A binder for the PTS EIIA type-1 domain-containing protein from Peptostreptococcaceae faces a chemically mixed site. Loops and a few strands present exposed phenylalanine, valine and leucine side chains alongside histidines and acidic residues, so the binder has to cover nonpolar surface while accommodating polar groups that are costly to strip of water.

Target sequence: MGLFGFGKKKEKVELKAVVDGIIKDLKNVEDEVFSKGFLGEGLAIVPKSNNFYAPVSGELSSVFPTGHAFGIKTDDGAEVLIHIGIDTVQMNGDGFDLKVEQGQKIKAGNLLVICDIDNIKNKGYKTDTILIITNSDDFPSEQLVTEGSEVKANEVSVISFK

The starting design is a 67-residue minibinder that meets this site with two helices: MDRELNVLAERELSRAFRAAVRAVERSPTERRLRLLARIRRRLRRFLFGDPGEFEELRGLFREILRE

Predicted starting complex, target first:
Amino acid sequence: MGLFGFGKKKEKVELKAVVDGIIKDLKNVEDEVFSKGFLGEGLAIVPKSNNFYAPVSGELSSVFPTGHAFGIKTDDGAEVLIHIGIDTVQMNGDGFDLKVEQGQKIKAGNLLVICDIDNIKNKGYKTDTILIITNSDDFPSEQLVTEGSEVKANEVSVISFK
Amino acid sequence: MDRELNVLAERELSRAFRAAVRAVERSPTERRLRLLARIRRRLRRFLFGDPGEFEELRGLFREILRE
């Protein structure tokens, strides 16, 4: 650790906010698959902006060609899923300007996609951006923010691994 | 696999998974609980870039909904 790293050399991995927006507890997402935790634990962000960033460094093991969903596998093996909106795969990429490729190494704060949030709303879809750990049984975590909090992408840590 | 095939796969799996969850909630047999655990693991693999899981998932969804 350099001169400005006064903490322990072993650091907890944190997930940063994917997009500027408002925190929503996962249980309140209007999609039972996500809200009941069947795919893992996490939270949602209701976006207020169009730029979506990687919440953690790792490998992009999954990039949906529609640009609405991404899987990042961290160096420690945690599986982090980002899913922009609800049922938005049905938009077939309309309004999603993908900036990354599957298999790519990614760093927290790198741009994943520019997504036209107003287009999603105008087409009748929810914009709730899901951030979950799909193997949360093996990677326990803690939500660091409360529902209703406003967060800034890549500035605010929203989840910490224990 | 092309974009249109991936779109159709996710739509079908999403609908089937919702039905499976509701079936387990109404009738949580040991068989259904085991099938749901297998479905969750394979769905995770599908979401993390393995499209080959689609046909296996379809089979498991048919099994869990039977009865």
């Amino acid at each position: 650790m350099g001169l400005f790293g006064f903490g322990k050399k072993k650091e907890k991995v944190e997930l940063k906010a994917v997009v500027d927006g408002i925190i929503k507890d996962l249980k309140n997402v209007e999609d039972e698959v996500f809200s009941k935790g069947f795919l893992g634990e996490g939270l949602a962000i209701v976006p207020k902006s169009n730029n979506f960033y990687a919440p953690v460094s790792g490998e992009l093991s999954s990039v949906f060609p529609t640009g609405h969903a991404f899987g990042i596998k961290t160096d420690d093996g945690a599986e982090v899923l980002i899913h922009i909106g609800i049922d938005t795969v049905q938009m077939n990429g309309d309004g999603f300007d993908l900036k990354v490729e599957q298999g790519q190494k990614i760093k927290a704060g790198n741009l994943l996609v520019i997504c036209d949030i107003d287009n999603i709303k105008n087409k009748g879809y929810k914009t709730d951006t899901i951030l979950i750990i799909t193997n949360s049984d093996d990677f326990p975590s803690e939500q660091l923010v409360t529902e209703g909090s406003e967060v800034k992408a890549n500035e605010v840590s929203v989840i910490s691994f224990k | 696999m092309d974009r249109e095939l991936n779109v159709l796969a996710e739509r079908e799996l999403s609908r089937a998974f919702r039905a499976a969850v509701r079936a387990v909630e109404r009738s949580p047999t040991e068989r259904r609980l085991r099938l749901l655990a297998r479905i969750r693991r394979r769905l995770r693999r599908f979401l993390f870039g393995d499209p080959g899981e689609f046909e296996e998932l379809r089979g498991l969804f048919r099994e869990i909904l039977r009865e």

All structures and changes in binding described here are computational predictions, and none has been confirmed by measurement.

## Mutant 1: Phe48Thr

Phe48, on binder helix 2, rests against the target's Gly71, Ile72, Glu79, Val80, Leu81 and Thr134. Replacing it with threonine is predicted to be harmful, so the starting design stays. The mutant cannot be placed on the target with confidence, which leaves its contacts unknown. A small polar side chain probably cannot fill the space the ring occupies.

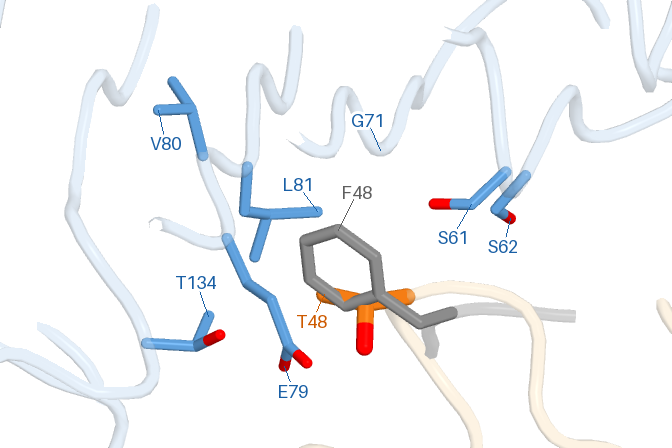
Phe48Thr near target Gly71, Glu79, Leu81 and Thr134, with the old side chain gray, the new one orange and target residues blue. Each close-up shows one of several predicted models, with close polar atoms joined by dashes; the text counts only contacts that most of the models share.

## Mutant 2: Ser14Phe

Ser14, on binder helix 1, only grazes target Asp87. Phenylalanine here is expected to enhance affinity greatly. Its ring lies against target Val33, Phe34 and His83, and likely buries a largely nonpolar patch that serine leaves uncovered. Ser14Phe is carried forward in the best design so far.

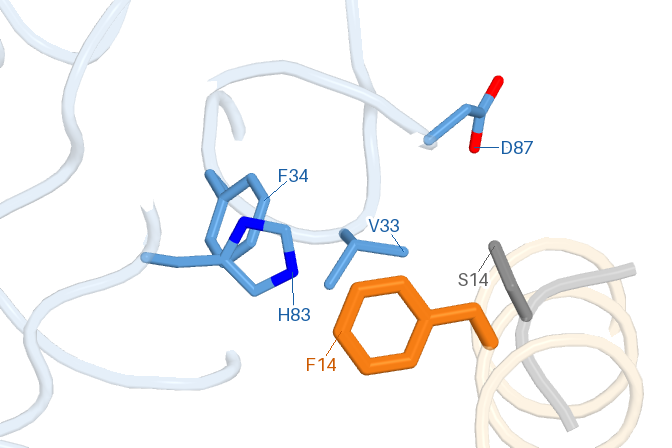
Ser14Phe with target Val33, Phe34, His83 and Asp87.

## Mutant 3: Arg18Phe

The binder's Arg18, a turn further along helix 1, forms salt bridges with target Asp31 and Asp87 and touches Val33. Changing it to phenylalanine is predicted to be very harmful, and the substitution is dropped. The ring contacts only target Glu32, which loses its own salt bridge to binder Arg22. The likely cost is leaving these acidic loops without positive partners.

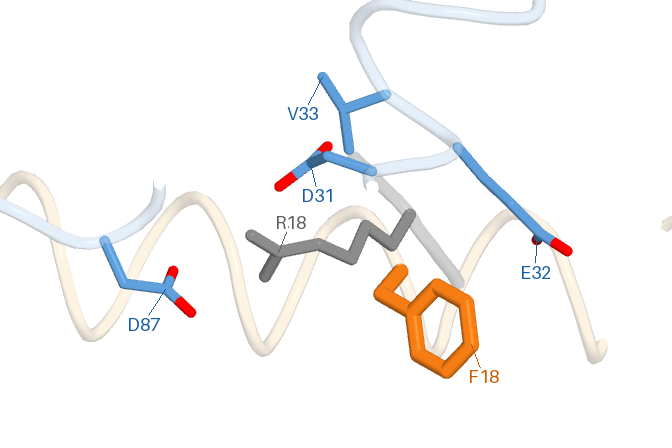
Arg18Phe with target Asp31, Glu32, Val33 and Asp87.

## Mutant 4: Glu25Gln + Phe48Tyr

Binder Glu25, on helix 1, pairs with target Lys36 but sits near the like charge of Glu32, while binder Phe48 occupies the patch around target Leu81. Together the substitutions are expected to reduce affinity sharply, and neither is kept. Gln25 hardly reaches Lys36, and Tyr48 hydrogen bonds to the backbone of target Glu79, Val80 and Leu81. Either the lost salt bridge or the cost of burying a hydroxyl could be responsible.

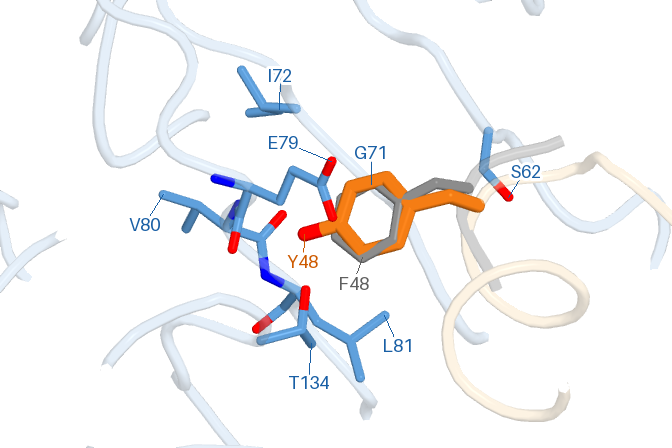
Phe48Tyr with target Gly71, Glu79, Val80, Leu81 and Thr134.

## Mutant 5: Arg3His + Arg18Tyr

At the start of binder helix 1, Arg3 touches target Pro65, Thr66 and Asn92 and hydrogen bonds to the Asn92 backbone. Binder Arg18 bridges target Asp31 and Asp87. This mutant is predicted to be strongly harmful and is set aside. His3 retains only Pro65, and Tyr18 contacts target Asp31 and Val33, with a hydrogen bond to Asp31 replacing the salt bridges. Both positions lose interactions, so both may contribute.

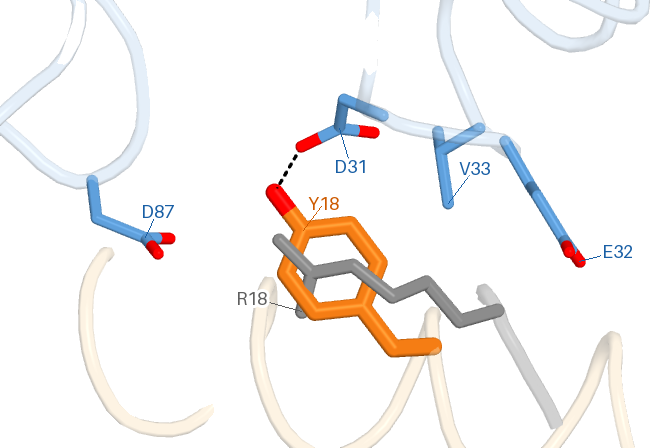
Arg18Tyr with target Asp31, Glu32, Val33 and Asp87.

## Mutant 6: Phe17Met

From binder helix 1, Phe17 meets target Val33, Phe38 and Leu39. Methionine is expected to reduce affinity relative to the best design so far, so phenylalanine stays. Met17 keeps Val33 and Phe38 but misses Leu39, suggesting that a slim, flexible chain covers this hydrophobic cluster less well than a ring.

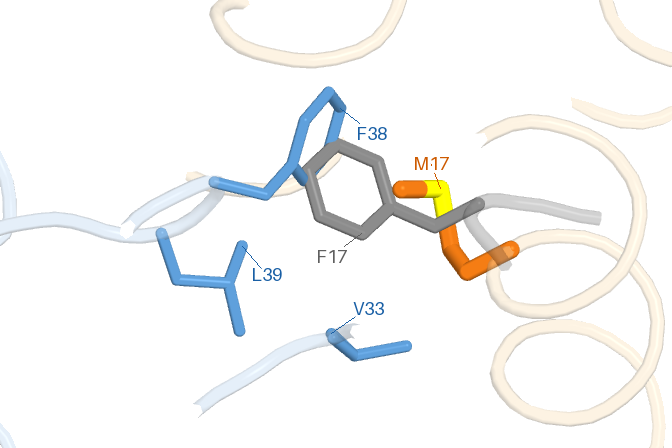
Phe17Met with target Val33, Phe38 and Leu39.

## Mutant 7: Arg18Tyr

Here tyrosine alone replaces binder Arg18, the partner of target Asp31 and Asp87. A large reduction in affinity is predicted, and arginine is retained. Tyr18 makes only glancing contact with target Glu32 and Val33. The substitution therefore needs no help from Arg3His to do predicted harm, and as with phenylalanine, the missing positive charge is the likeliest cause.

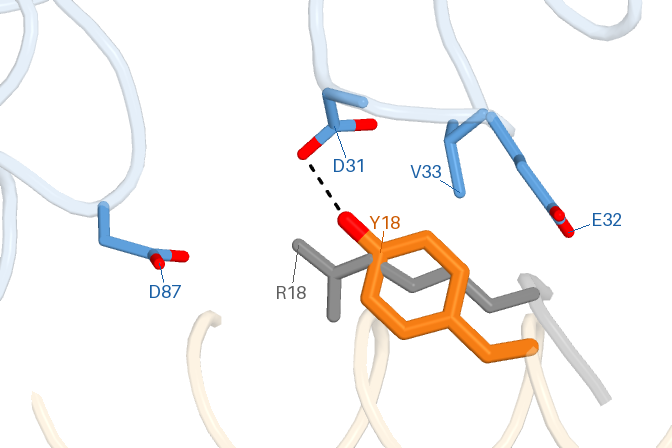
Arg18Tyr beside target Asp31, Glu32, Val33 and Asp87.

## Mutant 8: Arg3Leu + Phe48Asp

Binder Arg3 reaches target Pro65, Thr66 and Asn92, and binder Phe48 covers the strand running from target Glu79 to Leu81. The pair of substitutions is predicted to be very harmful and is discarded. Leu3 loses Asn92, while Asp48 hydrogen bonds to target Thr134 but brings its negative charge close to Glu79. Repulsion and lost nonpolar contact are plausible causes, though the effect of Arg3Leu cannot be separated out.

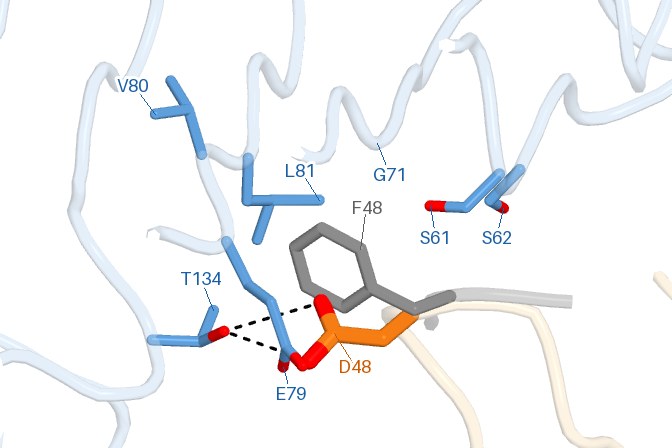
Phe48Asp with target Ser61, Glu79, Leu81 and Thr134.

## Mutant 9: Glu10Arg

Glu10, on binder helix 1, hydrogen bonds to target His68 and His83 and leans on Val89. Reversing its charge is expected to reduce affinity substantially, so glutamate remains. Arg10 touches target Phe64 and bonds to neither histidine, and binder Arg3 loses its hold on target Thr66 and Asn92. The histidines appear to favor a compact hydrogen bond acceptor over a long, positive donor.

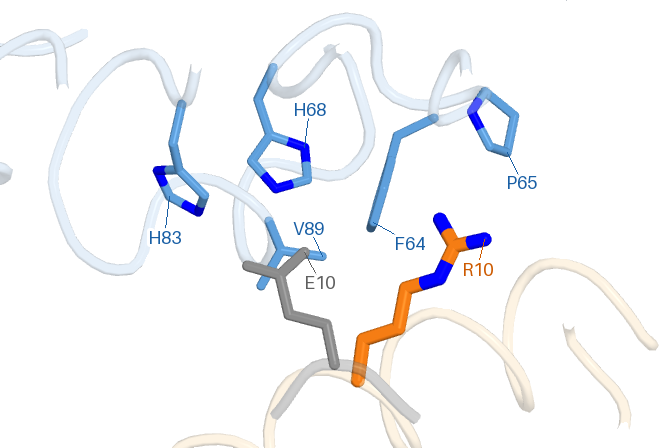
Glu10Arg with target Phe64, His68, His83 and Val89.

## Mutant 10: Arg22Asn + Arg40Glu

Binder Arg22, on helix 1, forms a salt bridge with target Glu32, and Arg40, on helix 2, hydrogen bonds to the backbone of target Phe38 and Thr134. Replacing both is predicted to be highly harmful, and neither change survives. Asn22 scarcely meets Glu32, and Glu40 rests on Phe38 without the backbone bonds. Removing positive charge near an acidic surface probably matters, but each position's share is unknown.

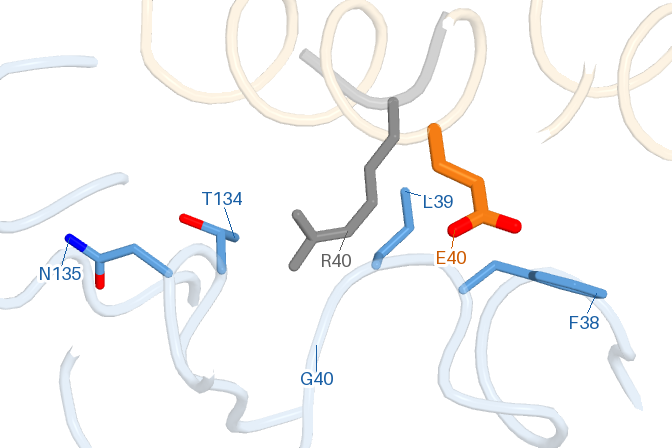
Arg40Glu with target Phe38, Leu39 and Thr134.

## Mutant 11: Phe17Trp

Tryptophan enlarges the ring of binder Phe17, which sits against target Val33, Phe38 and Leu39. The substitution is predicted to be harmless but no real gain, so the best design so far is unchanged. Trp17 keeps these partners and adds a hydrogen bond to the Val33 backbone. Covering the cluster seems to be what counts, and either ring can do it.

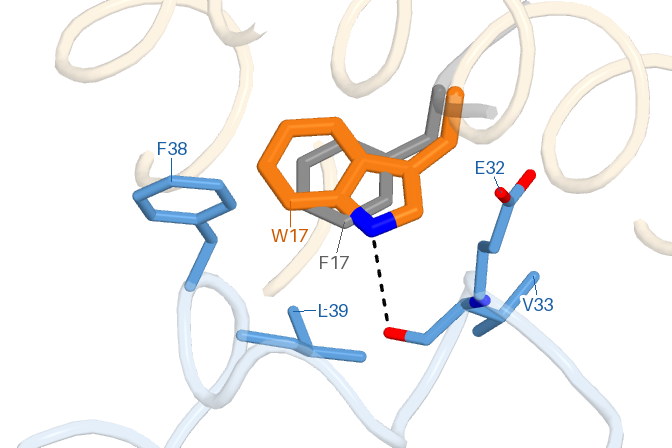
Phe17Trp with target Glu32, Val33, Phe38 and Leu39.

## Mutant 12: Phe14Tyr

Binder Phe14 contacts target Val33, Phe34 and His83, and tyrosine adds just a hydroxyl to it. That addition is expected to reduce affinity greatly and is not adopted. Tyr14 touches the same residues, so its contacts do not explain the result. One possibility is that the hydroxyl is buried without a hydrogen bonding partner.

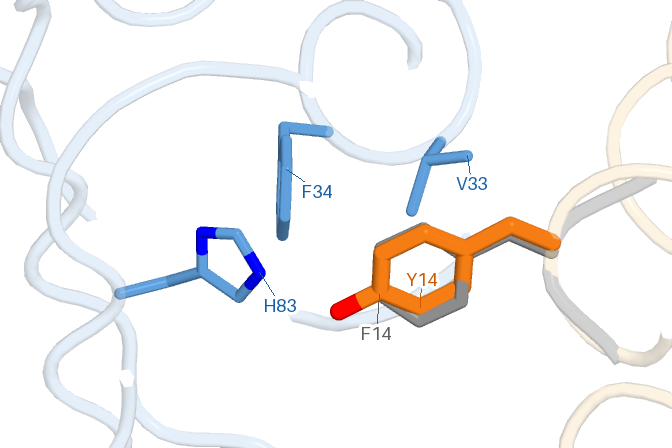
Phe14Tyr with target Val33, Phe34 and His83.

## Mutant 13: Phe14Ala + Arg44Glu

This mutant removes the binder's Phe14 ring from target Val33, Phe34 and His83. It also reverses the charge of Arg44 on binder helix 2, which pairs with target Glu79 and touches Thr134 and Asn135. The combination is predicted to be severely harmful and is dropped. No reliable bound arrangement emerges, so an emptied nonpolar patch and repulsion from Glu79 are only tentative explanations.

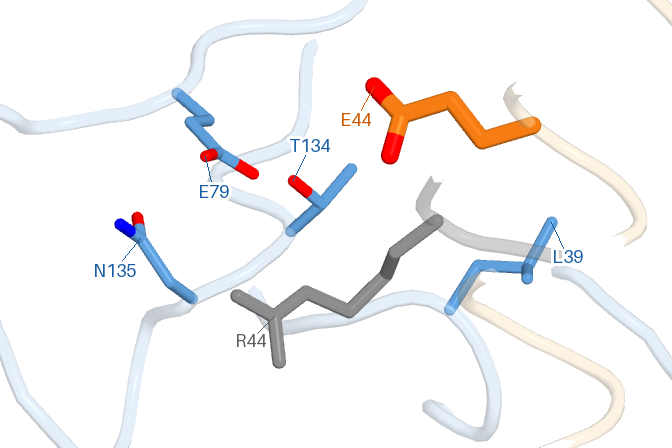
Arg44Glu with target Leu39, Glu79, Thr134 and Asn135.

## Mutant 14: Phe14Val

Valine keeps binder position 14 nonpolar but is shorter than the ring that meets target Val33, Phe34 and His83. It is expected to reduce affinity by a wide margin, and Phe14 stays. Like the original serine, Val14 merely brushes target Asp87. Hydrophobicity is apparently not enough without the length to reach the patch.

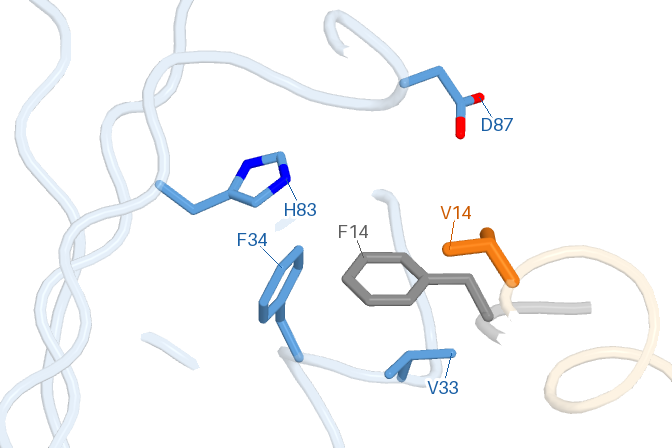
Phe14Val with target Val33, Phe34, His83 and Asp87.

## Mutant 15: Leu36Phe

On binder helix 2, Leu36 lies against target Phe38. Phenylalanine in its place is predicted to be helpful, and it joins Ser14Phe in the best design so far. Phe36 has the same partner, and binder Arg40 now also leans on Phe38, although some contacts elsewhere are lost. The contacts give no clear explanation, but a broader aromatic face may cover Phe38 more fully.

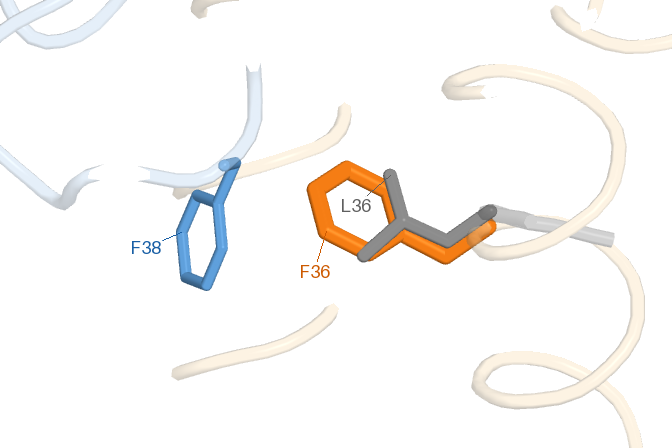
Leu36Phe with target Phe38.

## Mutant 16: Asn6Leu + Phe46Trp

Asn6, on binder helix 1, touches target Pro65, while Phe46, on helix 2, only skims target Phe64. Together these substitutions are expected to enhance affinity, and both are kept. Leu6 contacts Phe64 as well as Pro65, and Trp46 settles against Phe64. The two helices probably enclose this nonpolar loop better, though neither substitution can be credited alone.

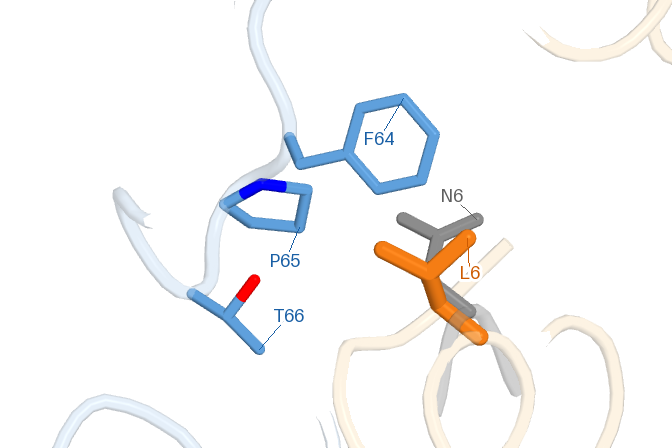
Asn6Leu with target Phe64, Pro65 and Thr66.

## What the predictions favor

The best design overall is mutant 16, which carries Asn6Leu + Ser14Phe + Leu36Phe + Phe46Trp. It is predicted to bind far better than the starting design, and its interface is modelled with confidence.

Final sequence: MDRELLVLAERELFRAFRAAVRAVERSPTERRLRLFARIRRRLRRWLFGDPGEFEELRGLFREILRE

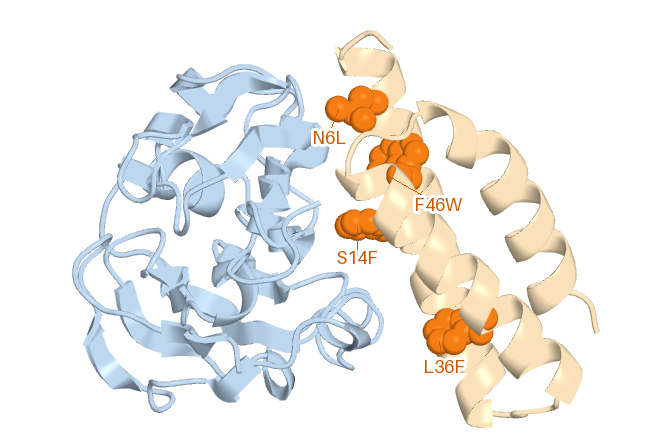
The final complex, with the target pale blue, the binder pale orange and the side chains that differ from the start as orange spheres.

The predictions favor large nonpolar side chains over the target's hydrophobic patches. The clearest case is phenylalanine at binder position 14, against target Val33, Phe34 and His83. Phenylalanine is also preferred at position 48, by target Leu81, and at 36, by target Phe38, while 17 accepts phenylalanine or tryptophan. Binder Leu6 and Trp46 are favored as a pair around target Phe64.

Among the polar contacts, the predictions favor binder Glu10 for target His68 and His83, and binder Arg18 for target Asp31 and Asp87. The binder's Arg3, Arg22, Glu25, Arg40 and Arg44 also look worth keeping, though each is changed only alongside another residue.

The changes to avoid, by these predictions, are shrinking the rings at binder positions 14, 17 or 48, adding a hydroxyl at 14, reversing the charge at 10, and trading the salt bridges at 18 for an aromatic ring. Polar or acidic groups at 48 also appear unfavorable, on less clean evidence.